Designing a minibinder against ribonuclease BN

The target is ribonuclease BN, a tRNA processing enzyme from Actinomycetes.

Target sequence: MSTLSLTVLGAGTPYPRPDNACSGYLLRTEQSAVWVDAGPGSLANLQRHVSPDQLSAIWISHLHADHFADLASAYYALAFSELRPRHRIPVYAPIGWGGRLEAFLTNSQVAAMSAVFEEHELHDGHQVEIADLRLTSRAVHHGIPAFGLRAEHNGRVLAYSGDTGPCAALDELASGADVLLCEADADEETEVHCTPEDAGEAARKAGVKQLLITHVGPAMTPEFAAGRAAKVFGGRTVAVAENEIHELR

Starting binder sequence: GRRYSDEEVELALEDFLAKQRSLLRLIDYFSSGDGAGYSPEYQEEMFAIARRLLARSYRDFIYRLENRR

Structure prediction before any mutation:
Amino acid sequence: MSTLSLTVLGAGTPYPRPDNACSGYLLRTEQSAVWVDAGPGSLANLQRHVSPDQLSAIWISHLHADHFADLASAYYALAFSELRPRHRIPVYAPIGWGGRLEAFLTNSQVAAMSAVFEEHELHDGHQVEIADLRLTSRAVHHGIPAFGLRAEHNGRVLAYSGDTGPCAALDELASGADVLLCEADADEETEVHCTPEDAGEAARKAGVKQLLITHVGPAMTPEFAAGRAAKVFGGRTVAVAENEIHELR
Amino acid sequence: GRRYSDEEVELALEDFLAKQRSLLRLIDYFSSGDGAGYSPEYQEEMFAIARRLLARSYRDFIYRLENRR
């Protein structure tokens, strides 16, 4: 039976630590593998589950380093190693991502990045089908262009907040989802991140079956943040850990 | 120097045109409601990158064109 699964490649912020990579997730179905956010350390963990050349797509929420930086390492893996793919990997990321990465790489070769990546830019309401997986992106509130994600497969729905403060787009992405994967970075209210209570409220309003807490800021333990979110959500709430696999039923 | 095939020249042209389109998308994005609210510093950072890559891709294209087989 074809299922949708979420593998946690990293849930740390804002820098990687041993066994605590920055934001990265792998969405899998029988026919697809999509790497969602490329935080430092997430490429190493990705390779525990799938070879990078077998990815169906890469999706990037925003261009802060803790969600984007391992895309540079992915370029090297795909361009200069035995992992060279037969076709380009489509990458969906905020406006200007290709230029940002190319400038960072300081690569002087003409069209070097386009030989490896198929460049796509997200916009509010962007929708694409990657084999049997439908991805919908909505602009969220993070001070720079940033997106959350709704992934759908055979009636199963996963919503991912990206980094965002509370906003209508987050509520809409999460509506009726089986799982909401939501950041709970902020100990106290802010415009560009969720508190655990904000994550809980988004889950409660959306009527999700399960809330997964990720990207917990340094003022809290993941378990403490999950407890705070659970009090507001009232349903199944768990803080995610690196290399966990969550299957959506 | 190095001599370039027609295909290598065409690739450099396509790269230059892609950089031009990228800059035009940024101009449109930041002049609309979608991007108009971002700070002037953020906007300038993005434009600076886009301008640099456009200029480099133009120089690369012209170099290959001038050194075509």

Every structure and outcome here is a computed prediction, and none has been confirmed by experiment.

1. Q: Does changing binder Leu11 to Glu undermine what the starting design is predicted to do well? A: Yes, it probably does. Leu11, in the first helix, rests against target Ala111, while Glu finds no lasting partner. A charged side chain may be a poor match for that small nonpolar spot. The starting design remains the parent sequence, the best so far and the one on which changes are made.

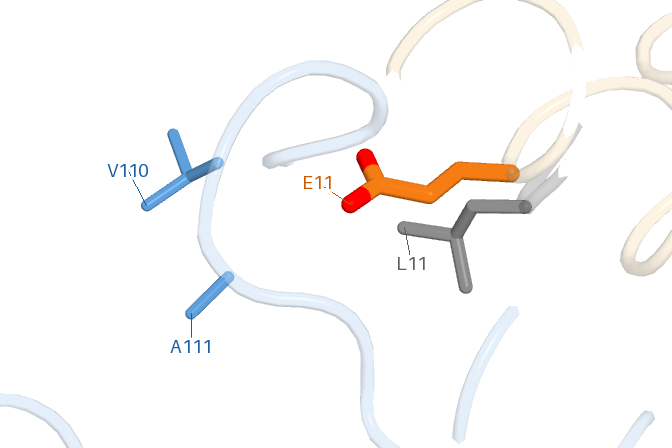
Binder Leu11 to Glu near target Val110 and Ala111, with the old side chain in gray, the new one in orange and target residues in blue. Throughout, dashed lines are the polar contacts of just the one model drawn; some don't hold up in repeat predictions, and the text doesn't count them.

2. Q: Hypothetically, would Tyr29 to Phe, Glu45 to Trp and Arg64 to Ile make this binder worse or better? A: Far worse, by prediction. In the parent sequence, Tyr29 lies against target Ile95 and Pro145, while in the second helix Glu45 grazes target Arg100 and Arg64 meets target Val110. The variant cannot be placed reliably on the target, so its contacts cannot tell us which change is responsible.

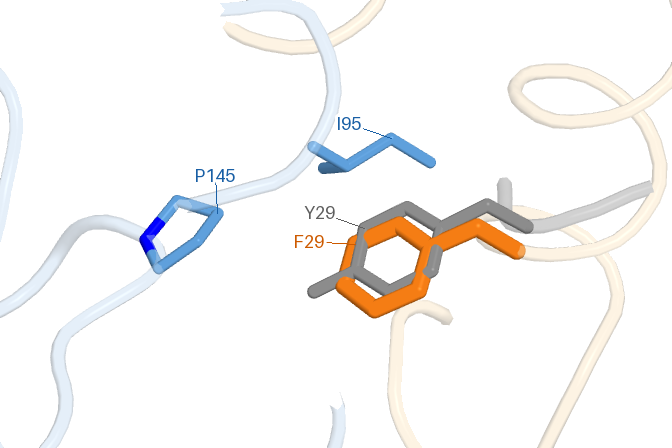
Binder Tyr29 to Phe, with target Ile95 and Pro145.

3. Q: Suppose someone changed binder Ala12 to Met, Leu53 to Asn and Arg64 to Leu. Would that be an upgrade? A: No, a large predicted downgrade. Leu53, in the second helix, sits against target Gly99 and Glu102, and Asn trades that packing for a hydrogen bond to the Gly99 backbone. Target Val110 also loses its contact with binder position 64 and a faint one with position 12. The new hydrogen bond apparently cannot make up for the combined losses.

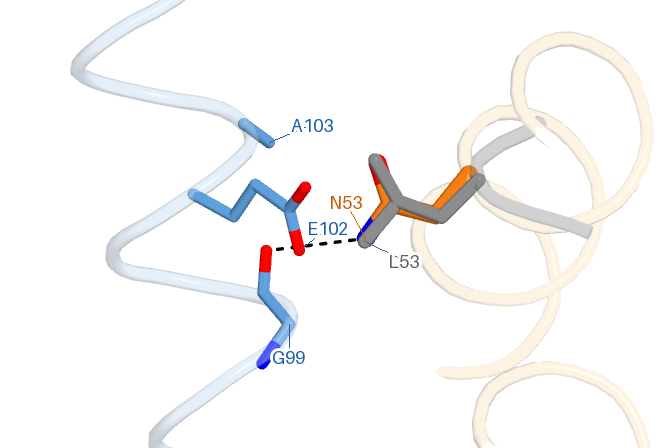
Binder Leu53 to Asn, with target Gly99, Glu102 and Ala103.

4. Q: Does changing binder Arg25 to Lys help or hurt? A: It hurts predicted binding. Arg25, in the first helix, forms a salt bridge with target Glu121. Lys keeps the bridge and also touches target Ile95, while binder Leu53 picks up target Ala103. These contacts do not explain the decline, though arginine's broader charged group may pair better with the glutamate.

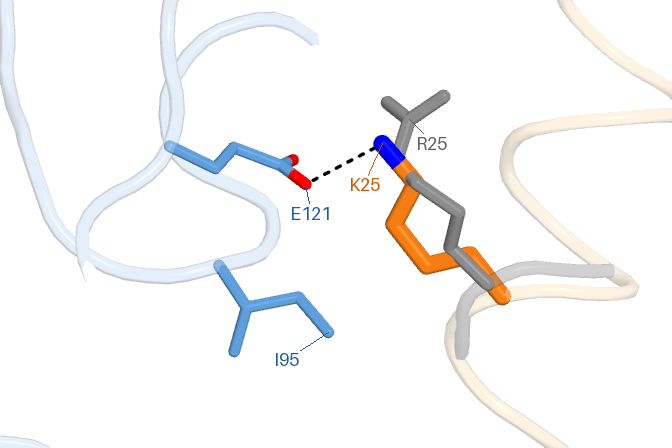
Binder Arg25 to Lys, with target Ile95 and Glu121.

5. Q: Do Tyr42 to Gln, Met46 to Ala and Ile49 to Pro undermine what the parent sequence does well? A: Yes, the prediction is far worse. Along the binder's second helix, Tyr42 covers target Ile144 and Pro145, Met46 meets target Gly96, and Ile49 meets target Gly99 and Arg100. The variant has no dependable docking position. Smaller side chains probably strip away packing, and proline tends to disrupt a helix, but these effects cannot be separated here.

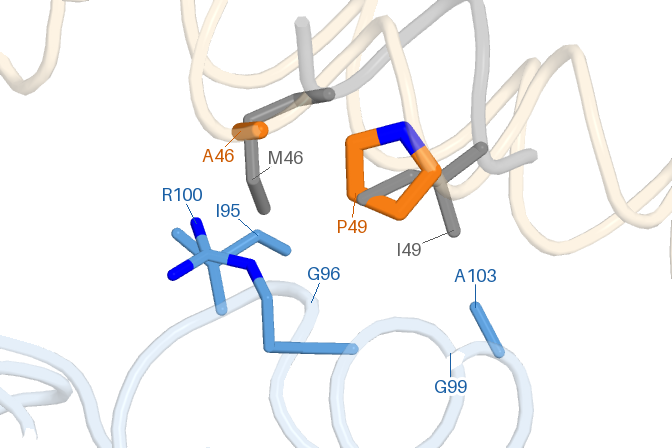
Binder Ile49 to Pro and Met46 to Ala, with target Gly96, Gly99 and Arg100.

6. Q: Hypothetically, would Asp15 to Met, Tyr42 to Met and Leu53 to Arg make this binder worse or better? A: Worse, as modelled. Arg53 forms salt bridges with target Glu102 and Glu119, but the binder shifts. Its position 15 moves from target Val110 to Ser114, and its Lys19 switches from target Glu102 to Glu119. Binder Met42 loses the tyrosine's hold on target Ile144 and Pro145, and binder Tyr38 leaves target Gly143 and Ile144. The new charge pairs seem not to repay the lost packing on that target loop.

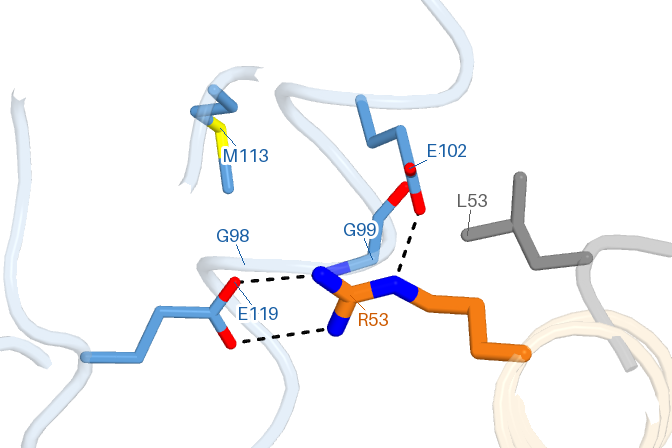
Binder Leu53 to Arg, with target Gly98, Gly99, Glu102 and Glu119.

7. Q: Suppose someone changed binder Tyr29 to Phe, Arg56 to Ala and Asp60 to Leu. Would that be an upgrade? A: No, a predicted downgrade. Phe29 keeps the ring against target Ile95 and Pro145. In the second helix, however, Ala56 gives up the salt bridge to target Glu102, and Leu60 loses touch with target Val110. Those losses are the likelier cause, although neither is tested alone.

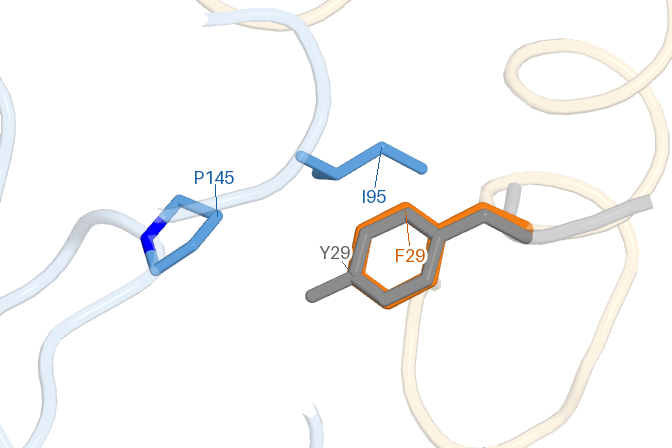
Binder Tyr29 to Phe beside target Ile95 and Pro145.

8. Q: Does changing binder Leu26 to Arg, Tyr29 to Lys and Arg64 to Met help or hurt? A: It hurts predicted binding badly. In the parent sequence, Leu26 and Tyr29 cover target Ile95, Tyr29 also reaches target Pro145, and Arg64 touches target Val110. No trustworthy arrangement emerges for the variant. Placing positive charges over a nonpolar patch is a plausible reason, since burying a charge without a partner is costly.

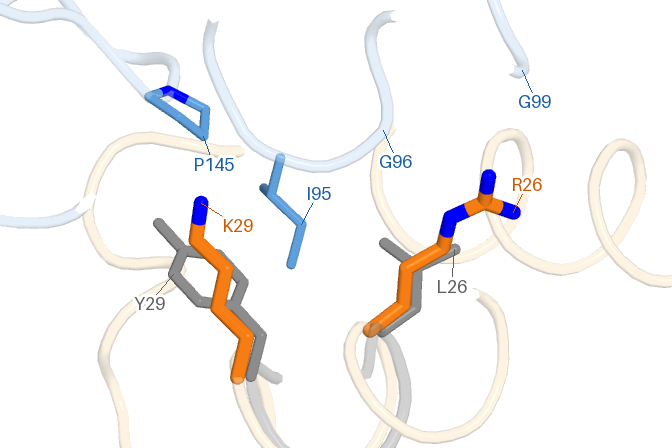
Binder Leu26 to Arg and Tyr29 to Lys, overlaid on the parent sequence's pose near target Ile95 and Pro145.

9. Q: Does Leu53 to Lys alone undermine what the parent sequence does well? A: Yes, predicted binding falls sharply. Leucine fits against target Gly99 and Glu102, whereas with lysine the binder's placement becomes uncertain. The nearby glutamate might seem to invite a positive charge, but glycine leaves the target's backbone exposed for close packing. Together with the Asn and Arg variants, this suggests that position 53 needs a nonpolar side chain.

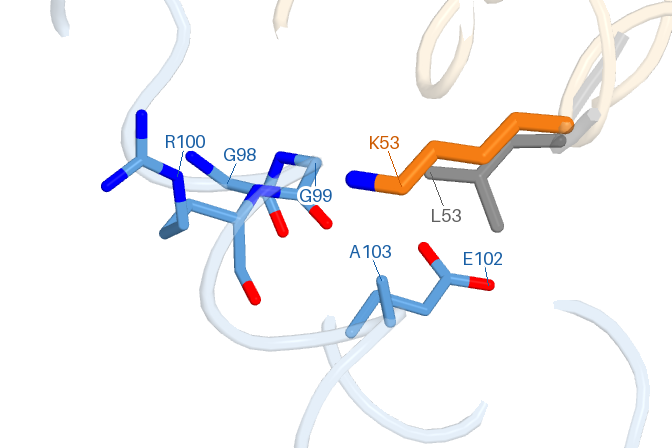
Binder Leu53 to Lys, overlaid on the parent sequence's pose near target Gly99, Glu102 and Ala103.

10. Q: Hypothetically, would Ser39 to Glu make this binder worse or better? A: Better, by prediction. Ser39, in the loop between the binder's helices, has no regular contact with the target. Glu settles against target Gly143 and Ile144, and its backbone hydrogen bonds to the backbone of Gly143. Binder Phe30 also reaches target Pro145. With no new salt bridge, the gain seems to come from seating the loop more closely. This variant becomes the parent sequence.

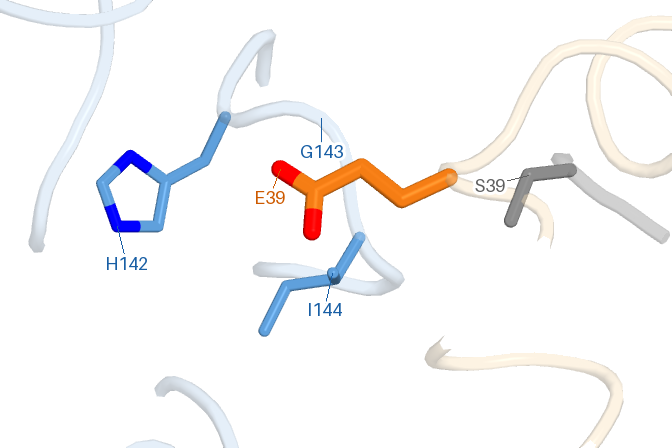
Binder Ser39 to Glu, with target His142, Gly143 and Ile144.

11. Q: Suppose someone changed binder Lys19 to Leu, Glu39 to Lys and Ile49 to Tyr. Would that be an upgrade? A: No, a steep predicted downgrade. Leu cannot keep Lys19's salt bridge to target Glu102, Lys39 reverses the charge beside target Gly143 and Ile144, and Tyr adds bulk where Ile49 meets target Arg100. Any of these could matter, but the modelled complex is too uncertain to say which.

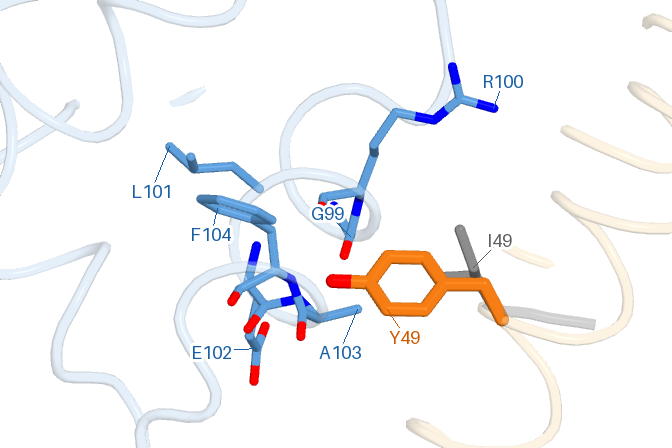
Binder Ile49 to Tyr, overlaid on the parent sequence's pose near target Gly99, Arg100 and Ala103.

12. Q: Does changing binder Leu26 to Ala, Ala48 to Ser and Arg56 to Lys help or hurt? A: It hurts, as computed. Ala26 only brushes target Ile95, which leucine packed against, although binder Phe30 now reaches it. Position 48 has no stable target contact either way. Lys56 fails to keep arginine's salt bridge to target Glu102, hinting that reach and shape matter there as well as charge.

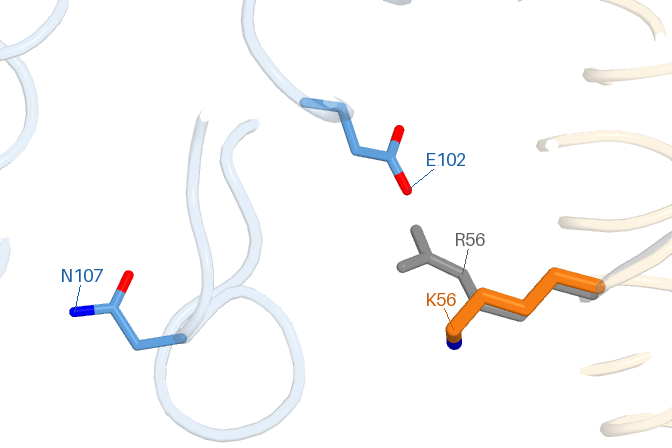
Binder Arg56 to Lys, with target Glu102 and Asn107.

13. Q: Do Leu11 to Gln, Glu39 to Val and Tyr42 to Val undermine what the parent sequence does well? A: Yes, the expected loss is large. In the parent sequence, Leu11 touches target Val110, while Glu39 and Tyr42 together hold the target loop from Gly143 to Pro145. The variant cannot be positioned with confidence. Short, branched valines may be unable to cover that loop, though Gln11 could contribute too.

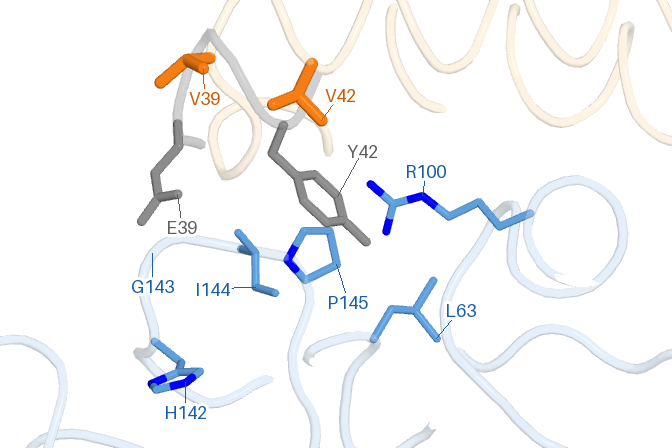
Binder Tyr42 to Val and Glu39 to Val, with target Arg100, Gly143, Ile144 and Pro145.

14. Q: Hypothetically, would Leu26 to Val, Pro40 to Lys and Met46 to Thr make this binder worse or better? A: Better, as modelled. Val26 keeps the contact with target Ile95, which binder Phe30 now shares. Thr46 trades methionine's packing on target Gly96 for a hydrogen bond to target Arg100, and binder Tyr42 gains a backbone hydrogen bond to the same arginine. Position 40, at the start of the second helix, has no settled target contact before or after. The bonds to Arg100 are a plausible explanation, but no change is isolated. All three carry forward into the new parent sequence.

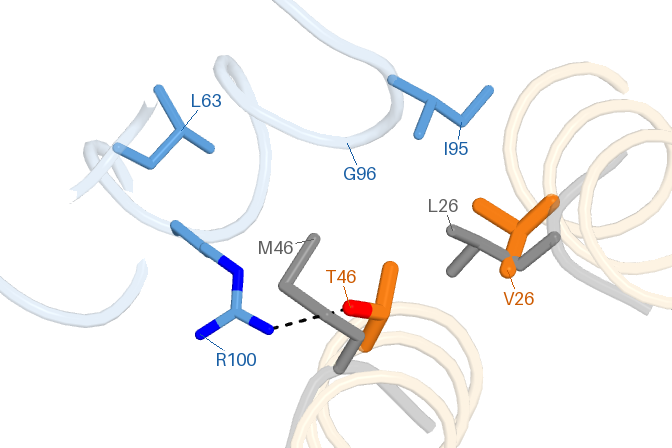
Binder Met46 to Thr and Leu26 to Val, with target Ile95, Gly96 and Arg100.

15. Q: Suppose someone changed binder Tyr42 to Leu, Arg52 to Asn and Arg64 to Pro. Would that be an upgrade? A: No, a major predicted downgrade. Leu42 keeps target Ile144 but loses target Arg100 and Pro145. Nearby, binder Glu39 lets go of target Gly143, and binder Phe30 leaves target Pro145. Asn52 loses a glancing contact with target Ala103, while Pro64 leaves target Val110 and may distort the helix. Gains elsewhere, such as binder Phe61 against target Gln109, appear not to compensate.

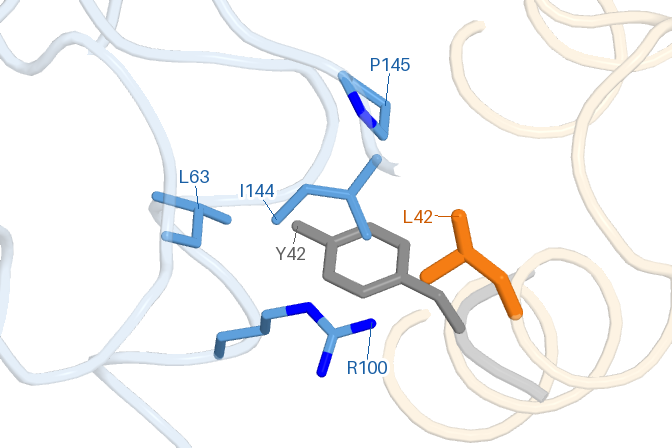
Binder Tyr42 to Leu, with target Arg100, Ile144 and Pro145.

16. Q: Does changing binder Lys19 to Glu, Glu45 to Asn and Arg52 to Asp help or hurt? A: It hurts predicted binding. Glu19 replaces a salt bridge to target Glu102 with a like charge close by. Glu45 pairs with target Arg100 in this parent sequence, but Asn only skims it, and Asp52 loses the light touch on target Ala103. Some packing on target Val110 and Ala111 goes too. Poorer charge matching is the likely cause.

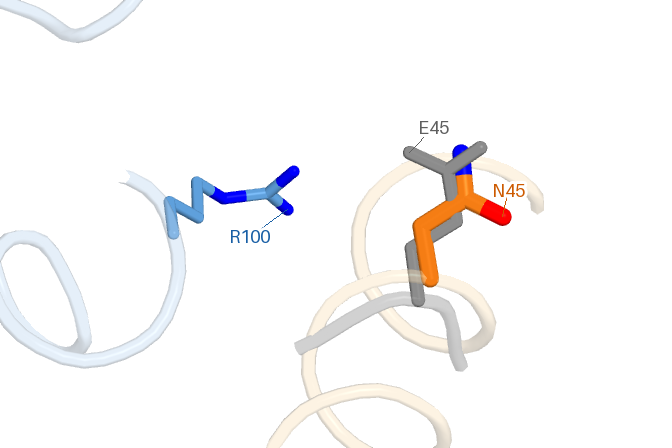
Binder Glu45 to Asn, with target Arg100.

17. Q: Does Lys19 to Arg undermine what the parent sequence does well? A: Yes, the prediction is worse. The salt bridge to target Glu102 survives, but binder Leu11 leaves target Ala111, and binder Asp60 and Arg64 leave target Val110. Accommodating the larger arginine may nudge this end of the binder away from that target loop.

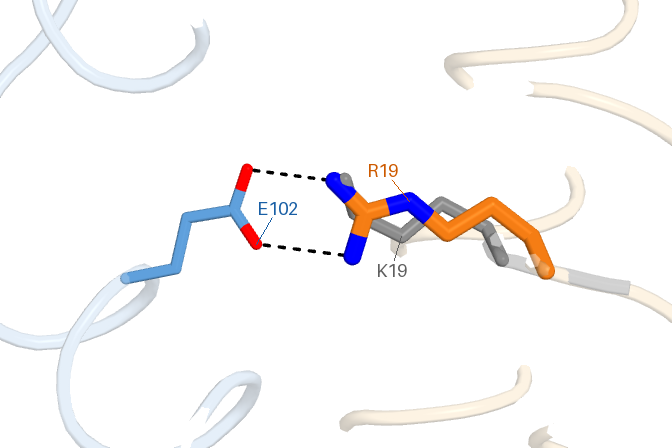
Binder Lys19 to Arg, with target Glu102.

18. Q: Hypothetically, would Tyr29 to Phe, Phe30 to Ile and Tyr42 to Asp make this binder worse or better? A: Far worse, by prediction. Phe29 still covers target Ile95 and Pro145, but Ile30 loses both. Asp42 keeps the backbone hydrogen bond to target Arg100 and adds a salt bridge, yet of the tyrosine's packing it retains only target Ile144. Binder Glu39 loses that isoleucine, and packing on target Val110 and Ala111 thins. A new charge pair seems a poor exchange for the rings at binder positions 30 and 42.

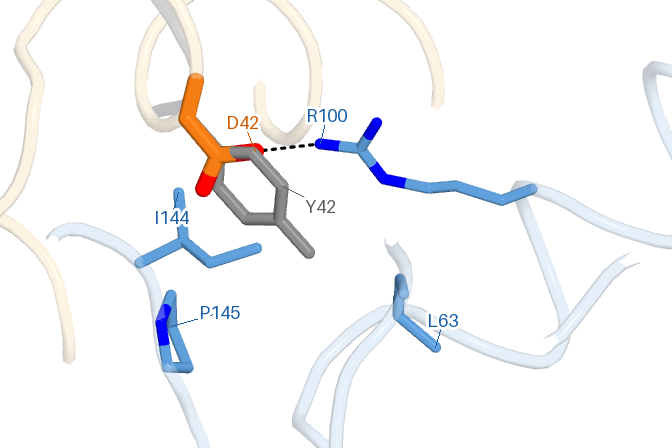
Binder Tyr42 to Asp, with target Arg100, Ile144 and Pro145.

The best design overall is variant 14, which carries Leu26 to Val, Ser39 to Glu, Pro40 to Lys and Met46 to Thr. It is predicted to bind far better than the starting design, and its interface is modelled with confidence.

Final binder sequence: GRRYSDEEVELALEDFLAKQRSLLRVIDYFSSGDGAGYEKEYQEETFAIARRLLARSYRDFIYRLENRR

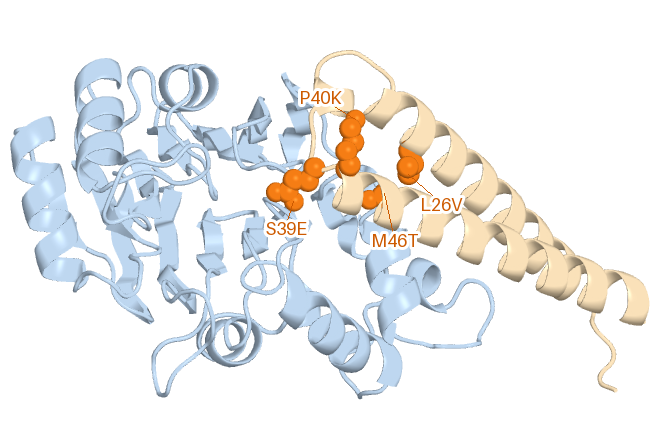
The whole final complex, with the target in pale blue, the binder in pale orange and side chains that differ from the start as orange spheres.

Against this target, the predictions favor nonpolar and aromatic cover over Ile95 and the loop from Gly143 to Pro145. The binder supplies it with Val or Leu at position 26 and the rings of Tyr29, Phe30, Tyr38 and Tyr42. Binder Glu39, the only change shown to help on its own, adds packing and a backbone hydrogen bond at that loop. Binder Ile49 and Leu53 lie against the target helix around Gly99, while binder Leu11, Asp15, Asp60 and Arg64 hold the target loop at Val110 and Ala111.

Around this packing, the predictions favor specific polar partners: binder Lys19 and Arg56 for target Glu102, binder Arg25 for target Glu121, and binder Glu45 and Thr46 for target Arg100. They argue against exchanging Lys and Arg at binder positions 19 and 25, and against a charge at 53. With less certainty, because the changes come in groups, they also disfavor charges over target Ile95, losing the rings at binder positions 30 and 42, and prolines within the second helix. A new salt bridge is no assurance of better predicted binding when it comes with lost packing.